# Fitting an antibody to a charged, partly greasy patch of IF-2

How do you grip a surface where acidic, basic and oily side chains sit close together? Covering the oily ones is favorable, but covering a charge strips away its water, a cost that a polar partner must repay. That is the problem posed by this largely helical site on a Bradyrhizobium protein containing a translation initiation factor IF-2 N-terminal domain.

Target sequence: MTDSSAELARLMKVSEAIVAELERQGVADAVADLGFDPMRMAKAVIRAADGDVVPFPGATRPGPTSSG

Starting antibody Fv: VH: QITLKESGPTLVKPTQTLTLTCTVSGFSLTKVYVHWIRQPPGKALEWLGVIYRKGSAKYNAAFMSRLTITKDNSKNQVVLTMNNMDPVDTATYYCARFVFVLGAYDYWGQGTLVTVSS VL: DIQMTQSPSSLSASVGDRVTITCKASQDIDGSLAWYQQKPGKAPKLLIYDASIRHTGVPDRFSGSGYGTDFTFTISSLQPEDIATYFCQQSYGGIITFGQGTKLEIK

Predicted starting complex, target first:
Amino acid sequence: MTDSSAELARLMKVSEAIVAELERQGVADAVADLGFDPMRMAKAVIRAADGDVVPFPGATRPGPTSSG
Amino acid sequence: QITLKESGPTLVKPTQTLTLTCTVSGFSLTKVYVHWIRQPPGKALEWLGVIYRKGSAKYNAAFMSRLTITKDNSKNQVVLTMNNMDPVDTATYYCARFVFVLGAYDYWGQGTLVTVSS
Amino acid sequence: DIQMTQSPSSLSASVGDRVTITCKASQDIDGSLAWYQQKPGKAPKLLIYDASIRHTGVPDRFSGSGYGTDFTFTISSLQPEDIATYFCQQSYGGIITFGQGTKLEIK
């Protein structure tokens, strides 16, 4: 649970940073209108930054059981 | 404390215009999106539309000819106007805070039942 | 628009039972799905977002899973206070649609 809590906290922090930068650039509403998903973008960014080669698990209980 | 509260008339006659005001507290309308959603008695929730941070709006296509959503950030108010009300528009009307990062509504108003009848 | 079809429409179960409710999207929505609890005469309460992430303060007995079109909501051990209607909501493509709800009763 500790690792899952830290992973969620990092995911939320990156997600919020993405939205904040989109707002600073003045495009947040435009991408929201198009259906942009900050959480999905954050997951992709974290995978790239960490060099994570482990596939994302399919249909699991990602809230308490997410693994990265 | 984060709150949203819907206010306006509870009885409207057919063909009249409904105006509802959502008054928010505990957050800034420049930081999140506010949506209007309604629920006819015993039926599923129906999304009506959203007011974006910069003040533009997007509407459900089924209602867009009759809807206007506006806001006043300084008054903490989001206003729904719905023209040409019909008895089928009888529903509980909610405003709710949509958090972009979550893709979900984390706070809802208590709702206001609007009855449309002669 | 993306239609959300919920099953079952109503459900009766005993305290302590495992309860499962499903939502099916008419097209791929990735993980853009939330679950809500709505008690009679009250506004909905968010339980799960992004298909599987539990909202703050939501008890561990509530969970969600799924990706794409098929989503599952589970109560691991039903409690008396869980009497409510449960429904899903999708947000893919900037349009919001809701499932028709599952009315949960305790027998």
């Amino acid at each position: 649970m500790t690792d899952s809590s830290a992973e969620l906290a990092r995911l939320m922090k990156v997600s919020e940073a993405i939205v904040a930068e989109l707002e600073r650039q003045g495009v947040a509403d435009a991408v929201a209108d198009l259906g942009f998903d900050p959480m999905r973008m954050a997951k992709a960014v974290i995978r790239a930054a960490d060099g994570d080669v482990v596939p994302f698990p399919g249909a699991t209980r990602p809230g308490p059981t997410s693994s990265g | 404390q984060i709150t949203l509260k819907e206010s306006g008339p509870t009885l409207v006659k057919p063909t009249q215009t409904l105006t509802l005001t959502c008054t928010v507290s505990g957050f800034s309308l420049t930081k999140v999106y506010v949506h209007w959603i309604r629920q006819p008695p015993g039926k599923a929730l129906e999304w009506l539309g959203v007011i974006y941070r910069k003040g533009s709006a997007k509407y459900n296509a089924a209602f867009m000819s009759r809807l206007t959503i506006t806001k006043d950030n300084s008054k903490n108010q989001v206003v729904l106007t719905m023209n040409n009300m019909d008895p089928v528009d009888t529903a509980t009307y909610y405003c709710a805070r949509f958090v972009f990062v979550l893709g979900a509504y984390d706070y809802w108003g208590q709702g206001t039942l609007v009855t449309v009848s002669s | 628009d993306i239609q959300m079809t919920q099953s079952p429409s109503s459900l009766s179960a005993s305290v302590g039972d495992r309860v499962t409710i499903t939502c099916k999207a008419s097209q791929d929505i990735d993980g853009s799905l939330a679950w809500y609890q709505q008690k009679p005469g009250k506004a909905p309460k968010l339980l799960i977002y992004d298909a599987s992430i539990r909202h703050t303060g939501v008890p561990d007995r509530f969970s969600g899973s799924g990706y794409g079109t098929d989503f599952t909501f589970t109560i691991s051990s039903l409690q008396p206070e869980d009497i409510a209607t449960y429904f899903c909501q999708q947000s893919y493509g900037g349009i919001i649609t809701f499932g028709q709800g599952t009315k949960l009763e305790i027998k």

All structures and binding effects here are predicted by computation, not measured. H: and L: mark the antibody's heavy and light chains, and target residues carry no prefix. Numbering runs sequentially along each chain. Each step makes one substitution in the baseline, the best design so far.

## 1. Serine at H:53

Problem: What does R to S at position H:53, in CDR-H2, do?

Solution: Predicted binding is about the same, so the baseline stays. Arginine forms a salt bridge with E23 and a backbone hydrogen bond to D29. Serine keeps only the latter, while H:Y52 gains contact with A32. The salt bridge appears dispensable.

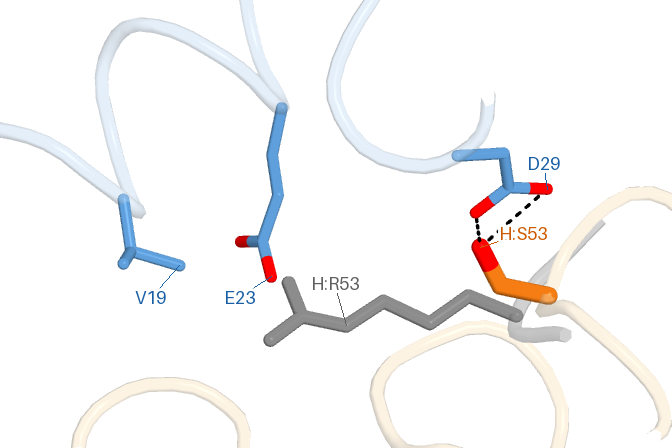
R to S at position H:53, with the old side chain gray, the new one orange, and target residues V19, E23 and D29 blue. Here and below, any dashes link polar atoms that lie close in one sampled model; only those that persist from model to model count as bonds in the text.

## 2. Tyrosine at L:30

Problem: How does D to Y at position L:30, in CDR-L1, fare?

Solution: It scores level with the baseline and is not kept. Aspartate rests against R40 and pairs with its charge. Tyrosine preserves the contact without the pairing, suggesting that a negative charge is optional here.

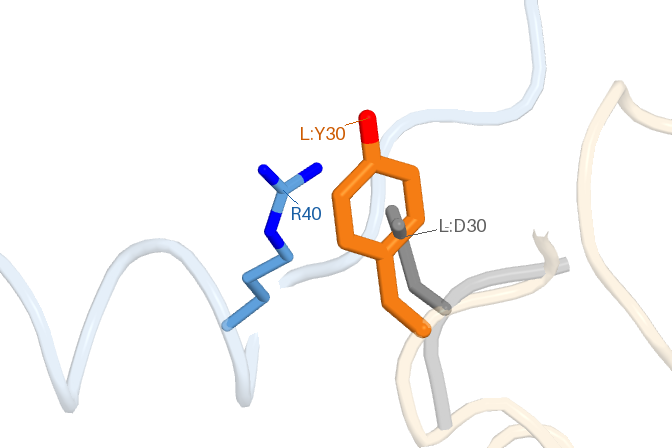
D to Y at position L:30, beside R40.

## 3. Tryptophan at L:94

Problem: What follows from G to W at position L:94, in CDR-L3?

Solution: Predicted binding is far weaker. Glycine only grazes A32, D33 and G35, and the tryptophan variant cannot be placed reliably on the target. The large ring may not fit, or the loop may need glycine's flexibility.

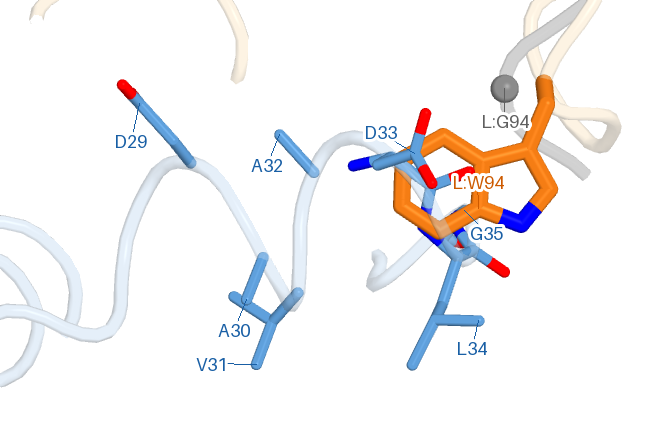
G to W at position L:94, overlaid on the baseline pose near A32, D33 and G35.

## 4. Alanine at H:53

Problem: What about R to A at position H:53?

Solution: The predicted effect is positive, and this becomes the baseline. Alanine gives up the E23 salt bridge but retains the backbone bond to D29. Elsewhere, R40 switches its salt bridge from L:D30 to L:D50, and H:Y52 loses its hydrogen bond to D33. These contacts do not explain why alanine helps when serine does not.

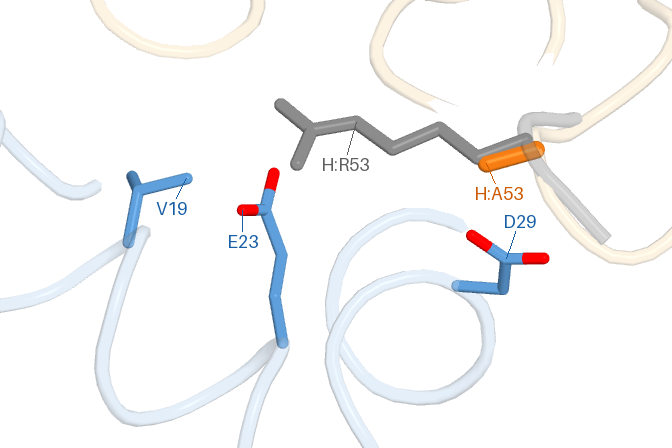
R to A at position H:53, with V19, E23 and D29.

## 5. Glutamate at H:53

Problem: How does the new baseline respond to A to E at position H:53?

Solution: The variant scores far below it. Alanine's backbone bonds to D29, whereas glutamate leaves no trustworthy model of the complex. Since the longer arginine is tolerated, repulsion from D29 and E23 is a likelier cause than size.

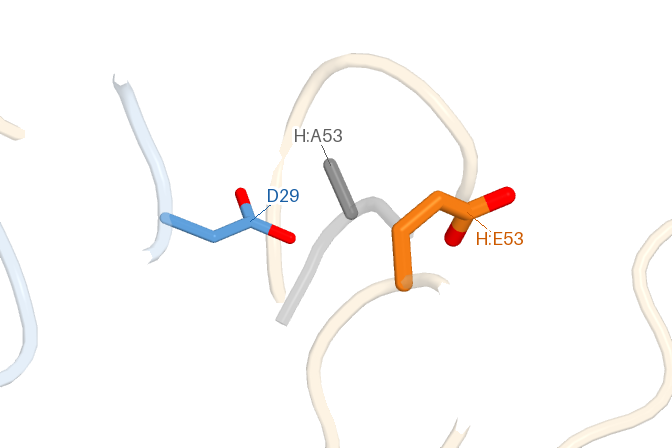
A to E at position H:53, overlaid on the baseline pose beside D29.

## 6. Glutamate at H:54

Problem: Next door, what is the effect of K to E at position H:54?

Solution: It is predicted to weaken binding greatly. Lysine lies against D29 and bonds to it through the backbone. The variant's placement is uncertain, but setting one carboxylate beside another probably creates repulsion.

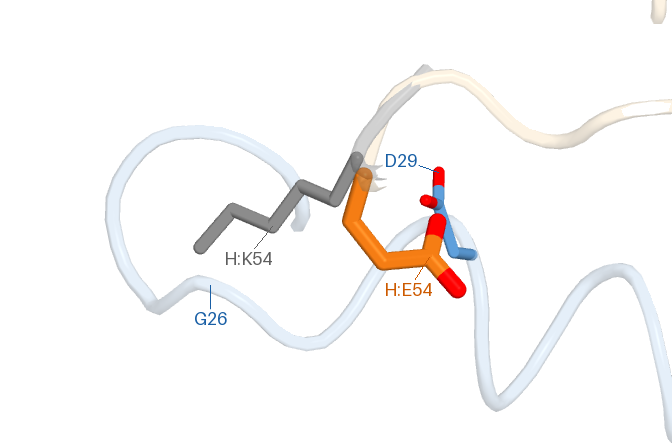
K to E at position H:54, overlaid on the baseline pose with G26 and D29.

## 7. Phenylalanine at H:52

Problem: What happens when Y to F at position H:52 removes a hydroxyl from CDR-H2?

Solution: The predicted effect is neutral, and tyrosine stays. Both rings sit against D29, A32 and D33. The hydroxyl makes no hydrogen bond to the target in this baseline, which may be why it is not missed.

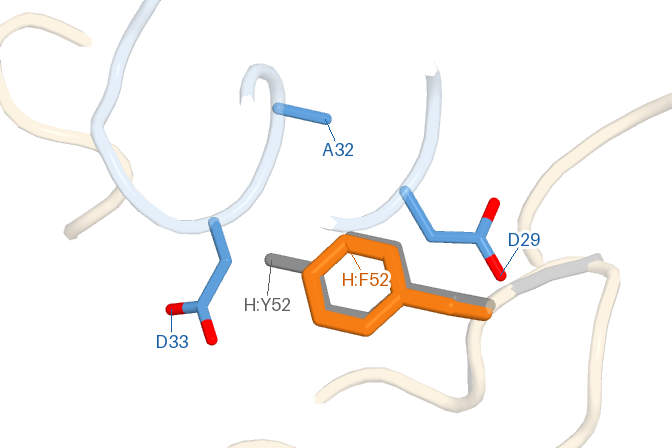
Y to F at position H:52, with D29, A32 and D33.

## 8. Arginine at L:49

Problem: What does Y to R at position L:49, in the framework, change?

Solution: Predicted binding is weaker. Tyrosine touches M39, while arginine reaches M12, which loses its contact with H:V101. L:D50 also loses its salt bridges to R40 and K43, although L:D30 pairs with R40 again. A positive charge seems poorly suited to these methionines and their basic neighbors.

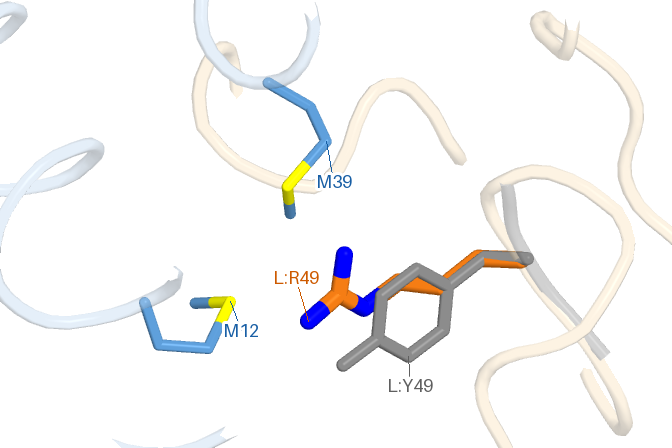
Y to R at position L:49, with M12 and M39.

## 9. Alanine at H:58

Problem: Where does K to A at position H:58, in CDR-H2, land?

Solution: It scores far below the baseline. Lysine lies along D33 and hydrogen-bonds to that residue's backbone. With alanine, no dependable bound arrangement emerges, suggesting that the long, positive side chain is an anchor.

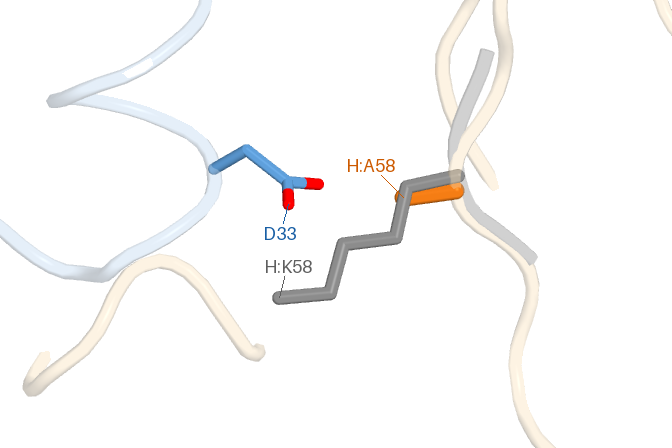
K to A at position H:58, overlaid on the baseline pose beside D33.

## 10. Methionine at H:100

Problem: How does F to M at position H:100, in CDR-H3, compare?

Solution: It is predicted to strengthen binding and is carried forward. Phenylalanine contacts V19, V31, A32, F36 and P38, of which methionine keeps V19, A32 and P38. Meanwhile, hydrogen bonds form from H:Y33 to the D29 backbone, H:Y52 to D33, and H:K54 to the G26 backbone. A flexible hydrophobic chain may let the neighboring loops settle better.

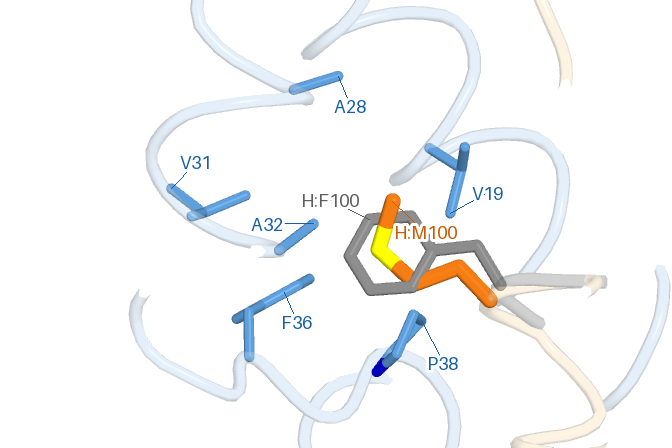
F to M at position H:100, among V19, V31, A32, F36 and P38.

## 11. Leucine at H:103

Problem: What comes of G to L at position H:103, also in CDR-H3?

Solution: Predicted binding is stronger, so leucine joins the baseline. Glycine makes no lasting contact, whereas leucine reaches D37. H:M100 gains contact with F36, though H:Y33 loses its bond to the D29 backbone. Leucine plausibly fills unused space at the interface.

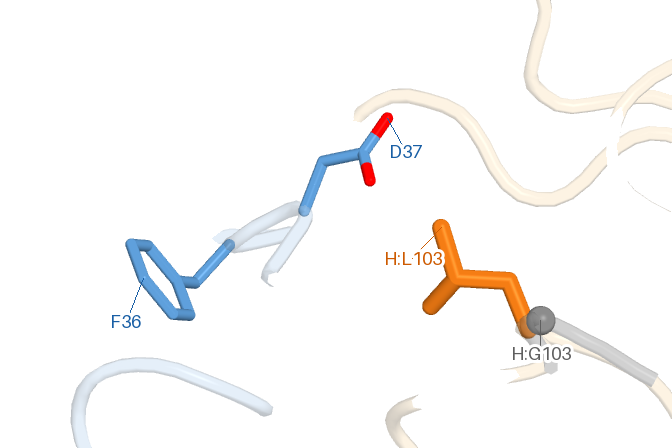
G to L at position H:103, near F36 and D37.

## 12. Phenylalanine at L:94

Problem: What does G to F at position L:94 do?

Solution: The predicted effect is negative. Glycine lightly brushes the stretch from A32 to G35, while phenylalanine skims only D33. As with tryptophan, an aromatic ring may crowd this close approach or alter the loop's shape.

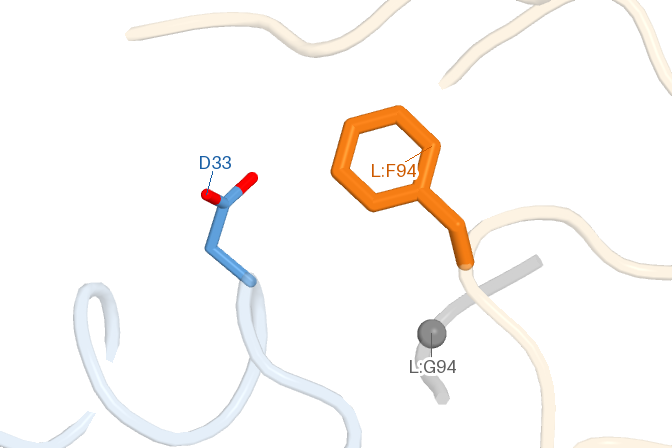
G to F at position L:94, near D33, with the previous binder overlaid on the new pose.

## 13. Serine at H:53, revisited

Problem: In the current baseline, how does A to S at position H:53 fare?

Solution: Predicted binding is essentially unchanged, and alanine stays. Serine keeps the backbone bond to D29 and adds another hydrogen bond to it, but H:K54 no longer rests against D29. The gain and loss may cancel.

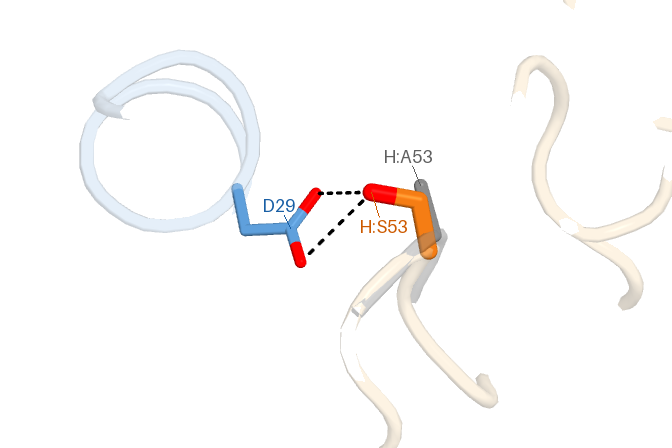
A to S at position H:53, beside D29.

## 14. Tyrosine at H:101

Problem: What results from V to Y at position H:101, in CDR-H3?

Solution: The variant scores below the baseline. Valine sits against M12, S15, E16 and V19 on one helix face. Tyrosine loses V19, and H:K58 loses a salt bridge to D33. New contacts from H:Y33 to the D29 backbone and H:L103 to P38 apparently do not compensate. The larger ring may shift how the antibody sits.

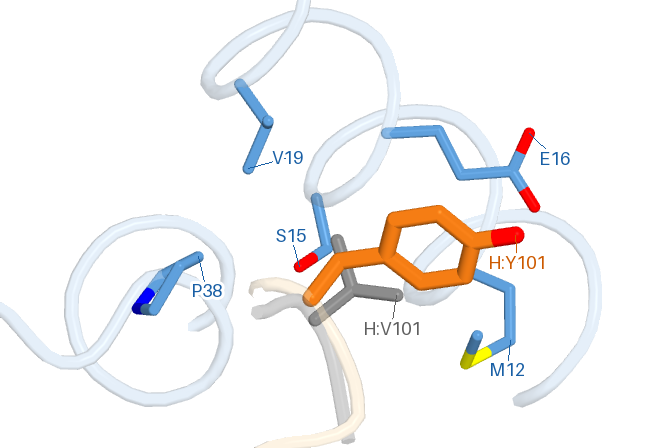
V to Y at position H:101, with M12, S15, E16, V19 and P38.

## 15. Leucine at H:52

Problem: What is the effect of Y to L at position H:52?

Solution: It is predicted to weaken binding. Tyrosine covers D29, A32 and D33 and hydrogen-bonds to D33, while leucine reaches only D29. H:Y33 also loses its packing against D29 and its bond to the A28 backbone, and H:M100 loses F36. Given phenylalanine's neutral result earlier, the ring probably matters more than the hydroxyl.

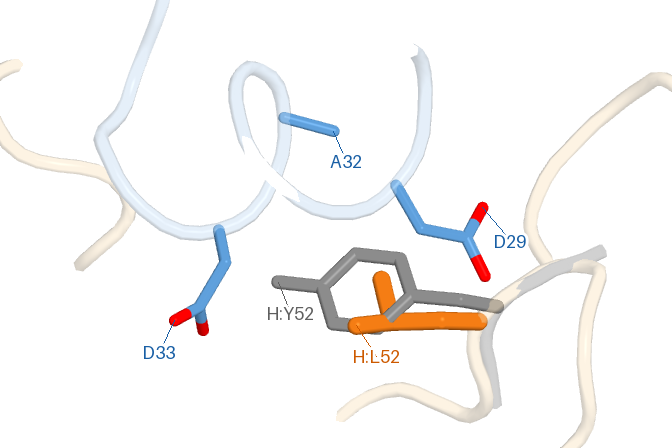
Y to L at position H:52, with D29, A32 and D33.

## What this target wants

The best design is the baseline from step 11, which scores far above the start. It carries R to A at position H:53, F to M at position H:100, and G to L at position H:103.

Final sequence: VH: QITLKESGPTLVKPTQTLTLTCTVSGFSLTKVYVHWIRQPPGKALEWLGVIYAKGSAKYNAAFMSRLTITKDNSKNQVVLTMNNMDPVDTATYYCARFVMVLLAYDYWGQGTLVTVSS VL: DIQMTQSPSSLSASVGDRVTITCKASQDIDGSLAWYQQKPGKAPKLLIYDASIRHTGVPDRFSGSGYGTDFTFTISSLQPEDIATYFCQQSYGGIITFGQGTKLEIK

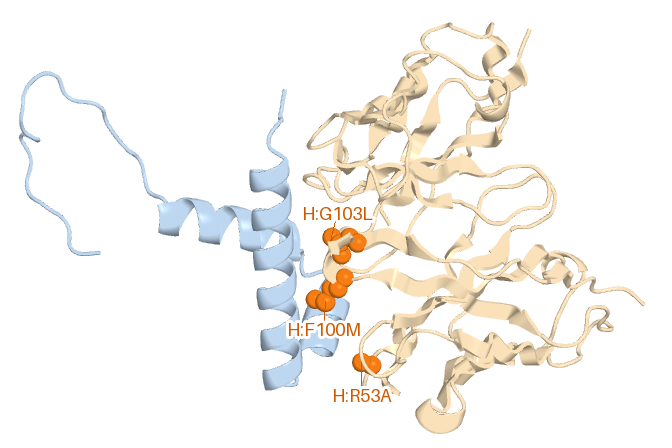
The final complex, with the target pale blue, the binder pale orange, and side chains that differ from the start as orange spheres.

Around the acidic D29 and D33, the predictions favor an aromatic ring at H:52, alanine or perhaps serine at H:53, and lysines at H:54 and H:58. Across the more hydrophobic surface, they favor flexible methionine at H:100 and compact valine at H:101, with leucine at H:103 extending to D37. H:Y33, L:S32, L:D50 and L:I53 also contact the target in the model, but their alternatives are untested.

On the light chain, the predictions favor keeping tyrosine at L:49 and glycine at L:94, while L:30 accepts aspartate or tyrosine. They disfavor glutamate at H:53 or H:54, leucine at H:52, alanine at H:58, arginine at L:49, and bulky rings at L:94 or H:101.